Engineer: The target is a MoaF-like domain-containing protein from Enterococcaceae.

Target sequence: MKSNPFEGKSAEIKFDSGLQFRIDFLPDNQLRWTSIREEDAGATDVESIHFEEYPGGIYSIDWVEESGLCVSYTVDVPNNYVKSFMTFTDENYRGGRRPFTHEGPFHFITENS

Starting minibinder sequence: MKEFLKYLKERPFLTLLELIVMGQIFMLENNLTEKEEAFFKEEYKHVIEVGKKHAAAKKAARQ

In silico complex, binder last:
Amino acid sequence: MKSNPFEGKSAEIKFDSGLQFRIDFLPDNQLRWTSIREEDAGATDVESIHFEEYPGGIYSIDWVEESGLCVSYTVDVPNNYVKSFMTFTDENYRGGRRPFTHEGPFHFITENS
Amino acid sequence: MKEFLKYLKERPFLTLLELIVMGQIFMLENNLTEKEEAFFKEEYKHVIEVGKKHAAAKKAARQ
């Protein structure tokens, strides 16, 4: 399996929703997200991701949580930006999943792990 | 708001990330007063701490 080019790097995301995460890109197409905002700092888990590279420095990063939460990031590396589409549990929506989007700055961190 | 917090606490299938997402979206969409927001944030912290314990216990059970 070919490793993705983000492997071994870390990034910081500050979404316009107020959510903020550190992302550590791990071997075997995994990532660890860690919340860095005050309200839930230190909350973390590891996800198995689908990773895809597109022309122009654009990447998609997708995963599905055990609960059914779907997350799809579109990362624009040259412009240091990410847009996220997700679905979360809401029994009043088609398929029991409510769509939500947010976006914000995406920056690789120069610090080592 | 108390009903939403109760709903989150009673849904053990929700992952820690989904709890975080749902909690923040609730705050964004419900136009809370300053008092309500302060109350919600304190209760949210408790919901997240319970979620962290559940995630850790689940991981330990797989080991």

Analyst: All structures and binding effects here are computed, and experiments would be needed to confirm them.

Engineer: The first variant combines F13→Y and I25→M. The binder's loop residue F13 grazes target S67 and T89, while I25, in helix 2, rests against target F88 and F100. What happens?

Analyst: The prediction is about level, so the start remains the incumbent, the design to beat. Y13 skims target S67, and M25 meets the same aromatic rings as isoleucine, suggesting that this patch accepts another flexible nonpolar side chain.

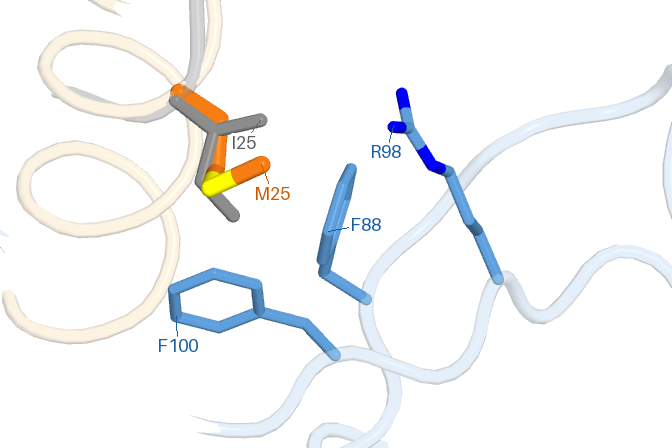
I25→M is shown near target F88, R98 and F100, with the old side chain gray, the new one orange and target residues blue. Here and below, any dashes link polar atoms that lie close in one sampled model; a bond that most other predictions lack is treated as absent in the text.

Engineer: What about E18→F in helix 2? The glutamate hydrogen-bonds to target S67 and T89, lies against L69 and F88, and forms a salt bridge with R97.

Analyst: It underperforms in silico and is dropped. The variant cannot be placed reliably on the target, so its contacts are unknown. Phenylalanine can supply neither those hydrogen bonds nor the charge, which is a plausible cause.

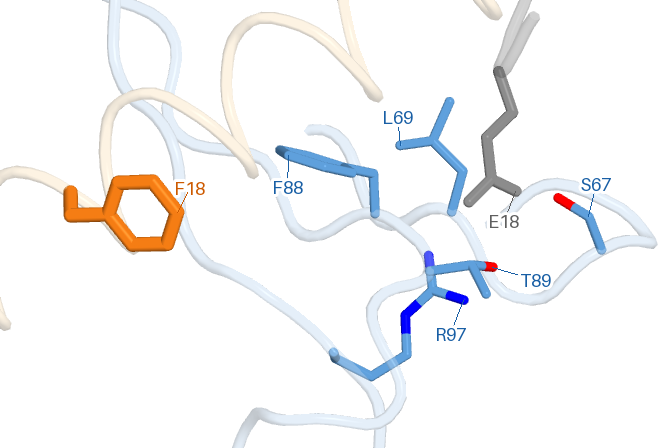
E18→F is laid onto the earlier design's pose, beside target S67, L69, F88, T89 and R97.

Engineer: The binder's loop residue L14 only brushes target S67 and T89. How does L14→M fare?

Analyst: It is computed to be neutral, and the incumbent stays. M14 still brushes target S67, so the position is probably too peripheral to matter much. The salt bridge from binder R11 to target E91 disappears without evident cost.

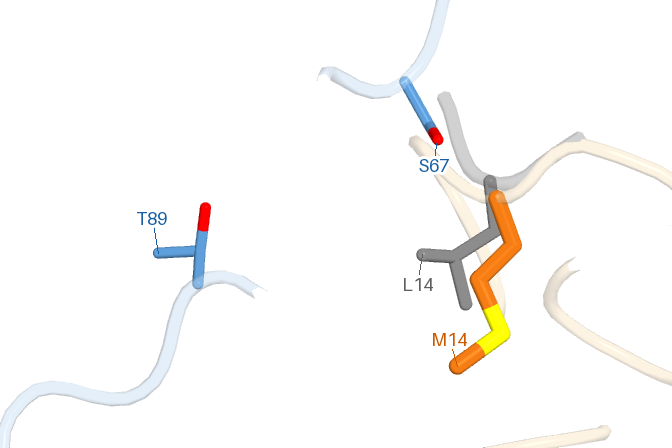
L14→M is shown with target S67 and T89.

Engineer: Next is E29→P with I48→A. In helix 2, E29 forms a salt bridge with target R98, and in helix 3, I48 leans on target D40.

Analyst: The pair is a predicted loss and is set aside. No dependable binding arrangement emerges. Proline removes the charge and may distort the helix, while alanine offers less packing surface than isoleucine. Either or both could be responsible.

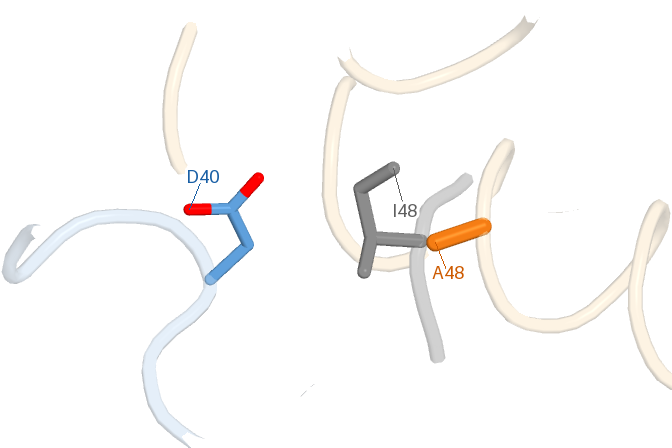
I48→A is shown beside target D40.

Engineer: And R62→Q? That arginine sits at the end of binder helix 3, with no lasting hold on the target.

Analyst: The prediction hardly moves, and arginine stays. Q62 makes no consistent contact either, so there is apparently little to gain or lose in this setting.

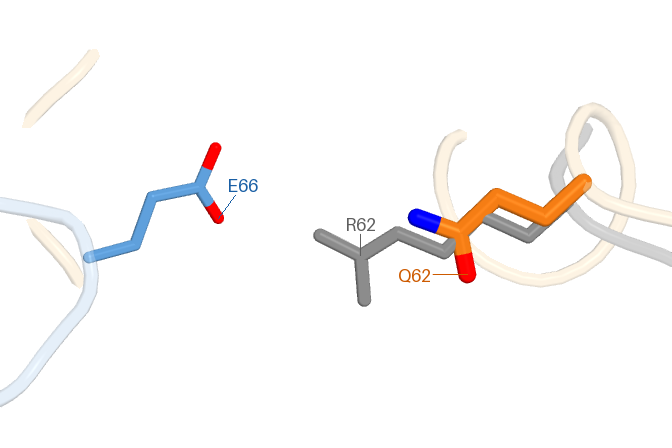
R62→Q is shown with target E66.

Engineer: How about L17→F with K45→N? In helix 2, L17 nestles among target F21, W33, W63, E65 and L69. In helix 3, K45 just reaches target E39.

Analyst: This variant roughly ties in silico and is not kept. F17 retains leucine's neighbors and adds target V71, while N45 remains marginal. Elsewhere, binder E18 loses its hydrogen bonds to target T89, and binder R11 its bridge to target E91. The pocket seems to have room for a ring, though those losses may offset the extra packing.

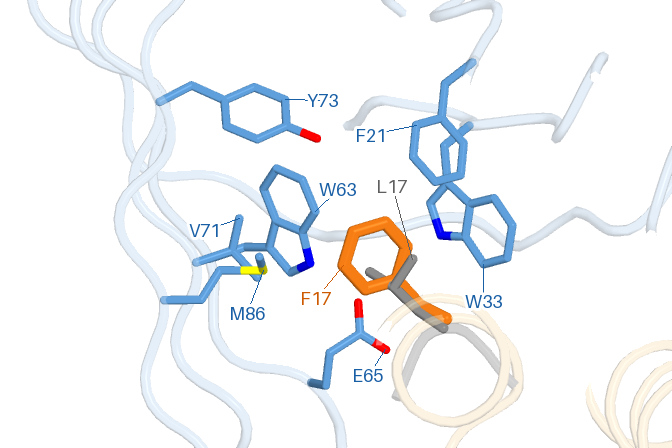
L17→F is shown among target residues including F21, W33, W63, E65 and V71.

Engineer: Suppose that same pocket leucine takes L17→H, alongside R11→W in the binder loop, where arginine pairs with target E91.

Analyst: The predicted effect is again negligible, leaving the incumbent in place. W11 finds no stable partner. H17 sits against target F21, W33, E65 and L69, losing W63 but hydrogen-bonding to E65. That acidic neighbor may help a polar ring fit a largely hydrophobic pocket.

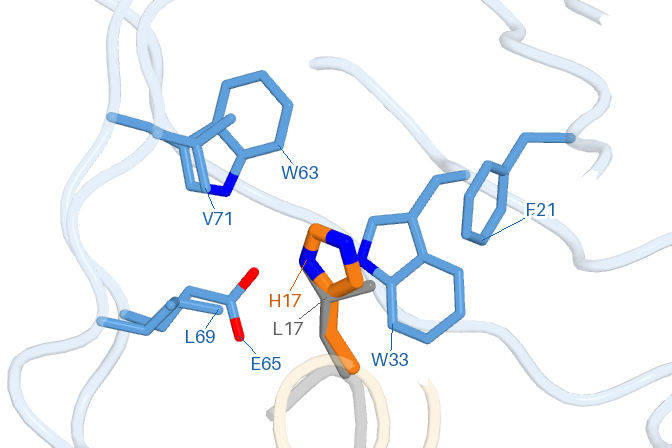
L17→H is shown among target F21, W33, W63, E65, L69 and V71.

Engineer: What does A61→R do? The alanine lies late in binder helix 3 and has no persistent target contact.

Analyst: It makes no appreciable difference in the prediction and is not adopted. R61 also fails to engage the target, and an added charge presumably needs a partner to be useful.

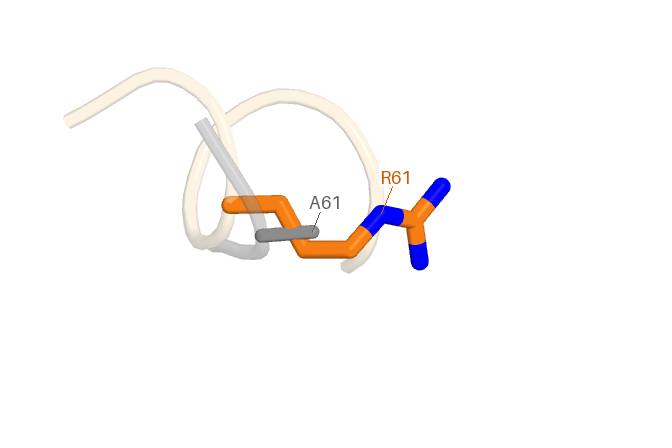
A61→R is shown with no target residue close enough to draw.

Engineer: Now E18→W and Q24→E, both in helix 2. E18 has its polar links to target S67, T89 and R97. Q24 lies against target L19 and R37, hydrogen-bonding to R37 and the backbone of S17.

Analyst: The variant comes out far behind in the prediction and is discarded. Its placement is too uncertain to read contacts from. Tryptophan, like phenylalanine earlier, puts bulk where an acid was. Glutamate at binder position 24 might still attract target R37, but lacks glutamine's amide donor for a backbone hydrogen bond. Their shares of the loss cannot be separated.

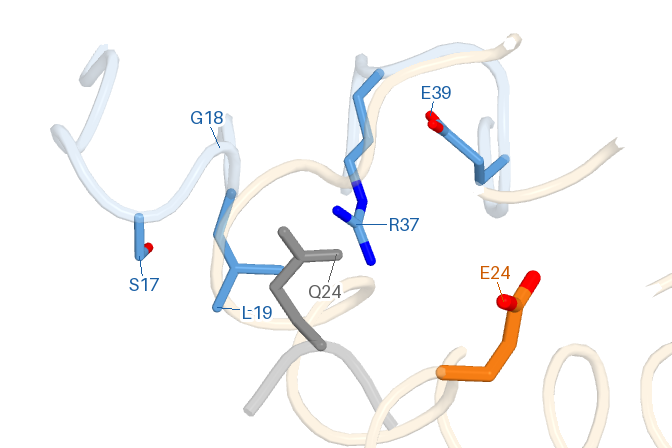
Q24→E is laid onto the earlier design's pose, near target S17, G18, L19, R37 and E39.

Engineer: Back in the binder loop, what about F13→E alone? The phenylalanine has only glancing contact with target S67 and T89.

Analyst: It outperforms the start in silico and becomes the incumbent. E13 merely grazes target S67, so the contacts do not explain the gain. Perhaps a charged side chain suits this edge position better than an aromatic one such as phenylalanine or tyrosine.

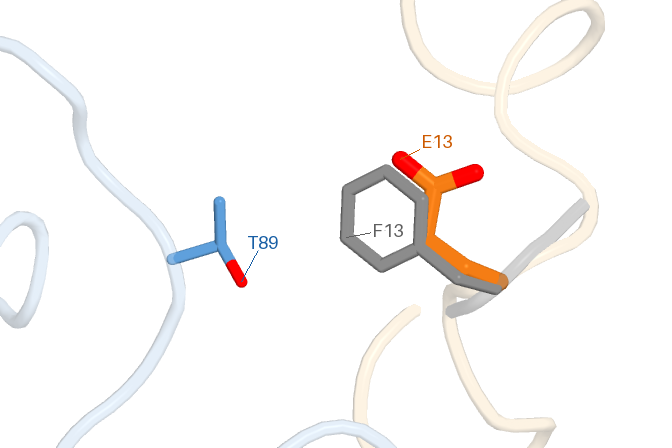
F13→E is shown near target T89.

Engineer: On that background come E29→D and K45→H. Binder E29 pairs with target R98, and binder K45 lightly touches target E39.

Analyst: The computed result is about even, so neither is carried forward. D29 preserves the salt bridge, and H45 stays on the fringe. A shorter acid appears sufficient to reach target R98.

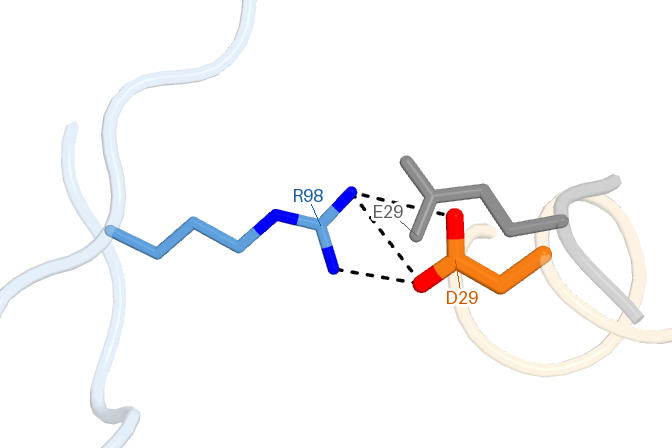
E29→D is shown beside target R98.

Engineer: What about M22→S with L28→H, both in helix 2? In the incumbent, M22 lies across target F88 and T89, and L28 rests on target S17.

Analyst: Together they are computed to be unfavorable, and the incumbent holds. S22 scarcely reaches target F88, and H28 has no regular partner. Lost packing at both sites is the likely reason, though neither substitution is tested alone.

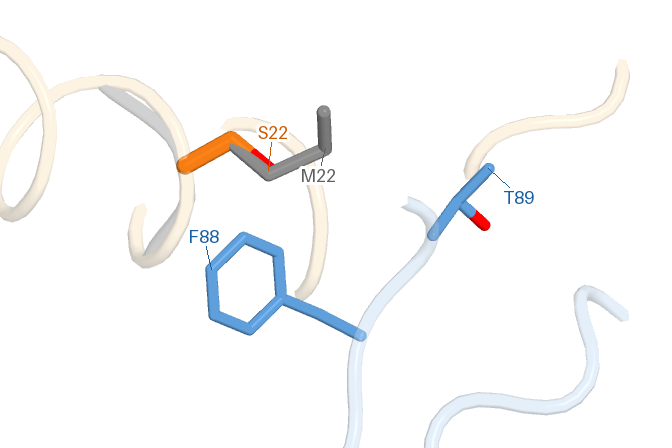
M22→S is shown with target F88 and T89.

Engineer: In binder helix 3, Y44 hydrogen-bonds to target R37 and D40 and lies against E39 and D40. How does Y44→K compare?

Analyst: It draws level in the prediction and is not retained. K44 forms a salt bridge with target D40 but sits near the positive R37, so attraction and repulsion may cancel. Binder K45 gains contact with target E38, while binder L16 and K52 leave target A43, and binder Q24 loses its packing against target R37.

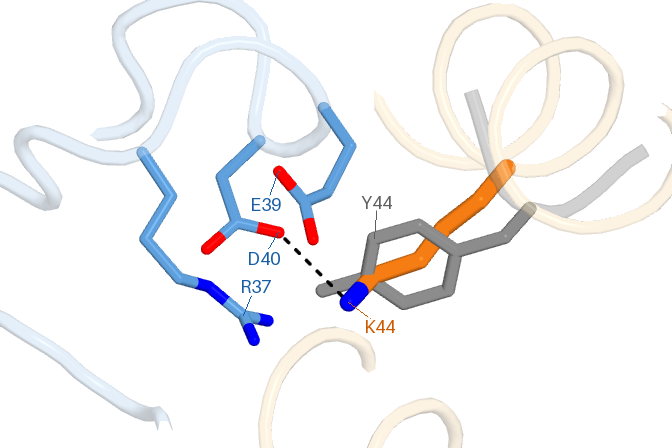
Y44→K is shown with target R37, E39 and D40.

Engineer: And Y44→F, removing that hydrogen-bonding hydroxyl, together with K58→R? Farther along helix 3, K58 currently just skims target E66.

Analyst: This is a predicted gain, and both join the incumbent. R58 forms a salt bridge with target E66, whereas F44 only brushes target E39 and D40. Binder L17 loses contact with target L69, and binder K52 with target A43. Arginine's longer reach may help, and the tyrosine's hydrogen bonds seem dispensable, but the credit belongs to the pair.

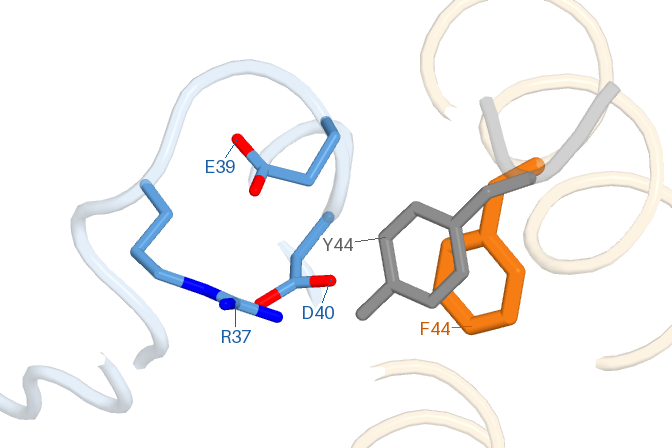
Y44→F is shown with target R37, E39 and D40.

Engineer: How do I20→Y and I25→Y fare in helix 2? I20 sits against target W33 and D40, and I25 against target F88 and F100.

Analyst: The predicted effect is negative, so both isoleucines stay. The tyrosines keep those neighbors, Y20 adds target S35 and A43, and Y25 hydrogen-bonds to target R98. Contacts also appear elsewhere, including binder L17 with target L69. However, binder E29 loses its bridge to target R98, and binder K41 and K45 stop packing against target E39. The larger rings may disturb neighboring interactions that are worth more than the added ones.

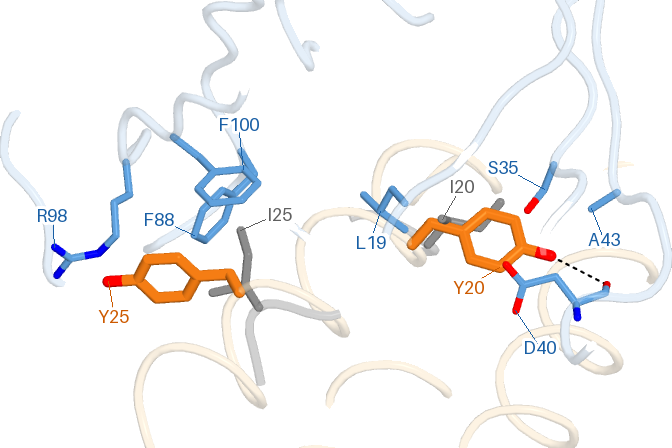
I20→Y and I25→Y are shown with target residues including S35, D40, A43, F88, R98 and F100.

Engineer: What about L16→M with M22→R, also in helix 2? L16 contacts target W33 and A43, while M22 covers target F88 and T89.

Analyst: The variant comes out ahead in the prediction and takes over as incumbent. M16 keeps only target A43. R22 lies along target F88 and hydrogen-bonds to the backbone of T89, while binder E18 gives up its contacts with both. Binder L17 regains target L69, and binder I20 reaches target L19. Arginine may suit this spot by combining a long nonpolar stem with a donor tip, although its effect is not isolated.

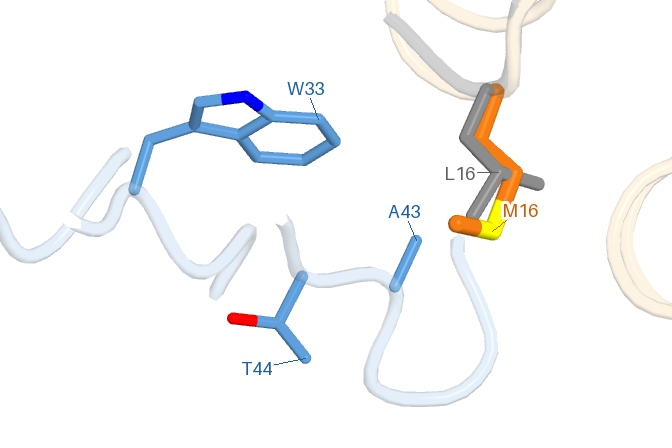
L16→M is shown near target W33, A43 and T44.

Engineer: Which design is best overall?

Analyst: This incumbent, which carries F13→E, L16→M, M22→R, Y44→F and K58→R. It far outperforms the start in silico, and its interface is predicted with confidence.

Final sequence: MKEFLKYLKERPELTMLELIVRGQIFMLENNLTEKEEAFFKEEFKHVIEVGKKHAAARKAARQ

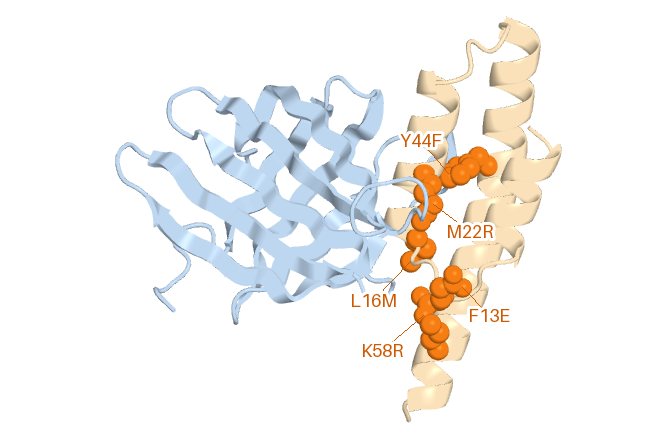
The whole final complex is shown with the target pale blue, the binder pale orange and side chains that differ from the start as orange spheres.

Engineer: So what does this target want from a binder?

Analyst: The predictions favor a nonpolar face on helix 2, laid across the target's strands. Binder L17 occupies the pocket lined by target F21, W33, W63 and L69, and binder I20, V21 and I25 cover target L19, W33, M86, F88 and F100. In paired substitutions, binder position 17 tolerates phenylalanine or histidine, and position 25 methionine.

Around that face, they favor matched polar partners: binder T15 with target E65, binder E18 with target S67, binder Q24 with target S17 and R37, and an acid at binder position 29 facing target R98. Binder position 22 appears to suit a long side chain, with arginine doing best alongside M16. On helix 3, the basic K41, K45, R58 and R62 meet the target's acidic E39, E38 and E66. Glutamate is favored at loop position 13, and phenylalanine at 44 together with R58.

The changes to avoid, on these predictions, are a bulky aromatic at binder position 18, alone or with an acid at 24, tyrosines at both 20 and 25, serine at 22 with histidine at 28, and proline at 29 with alanine at 48.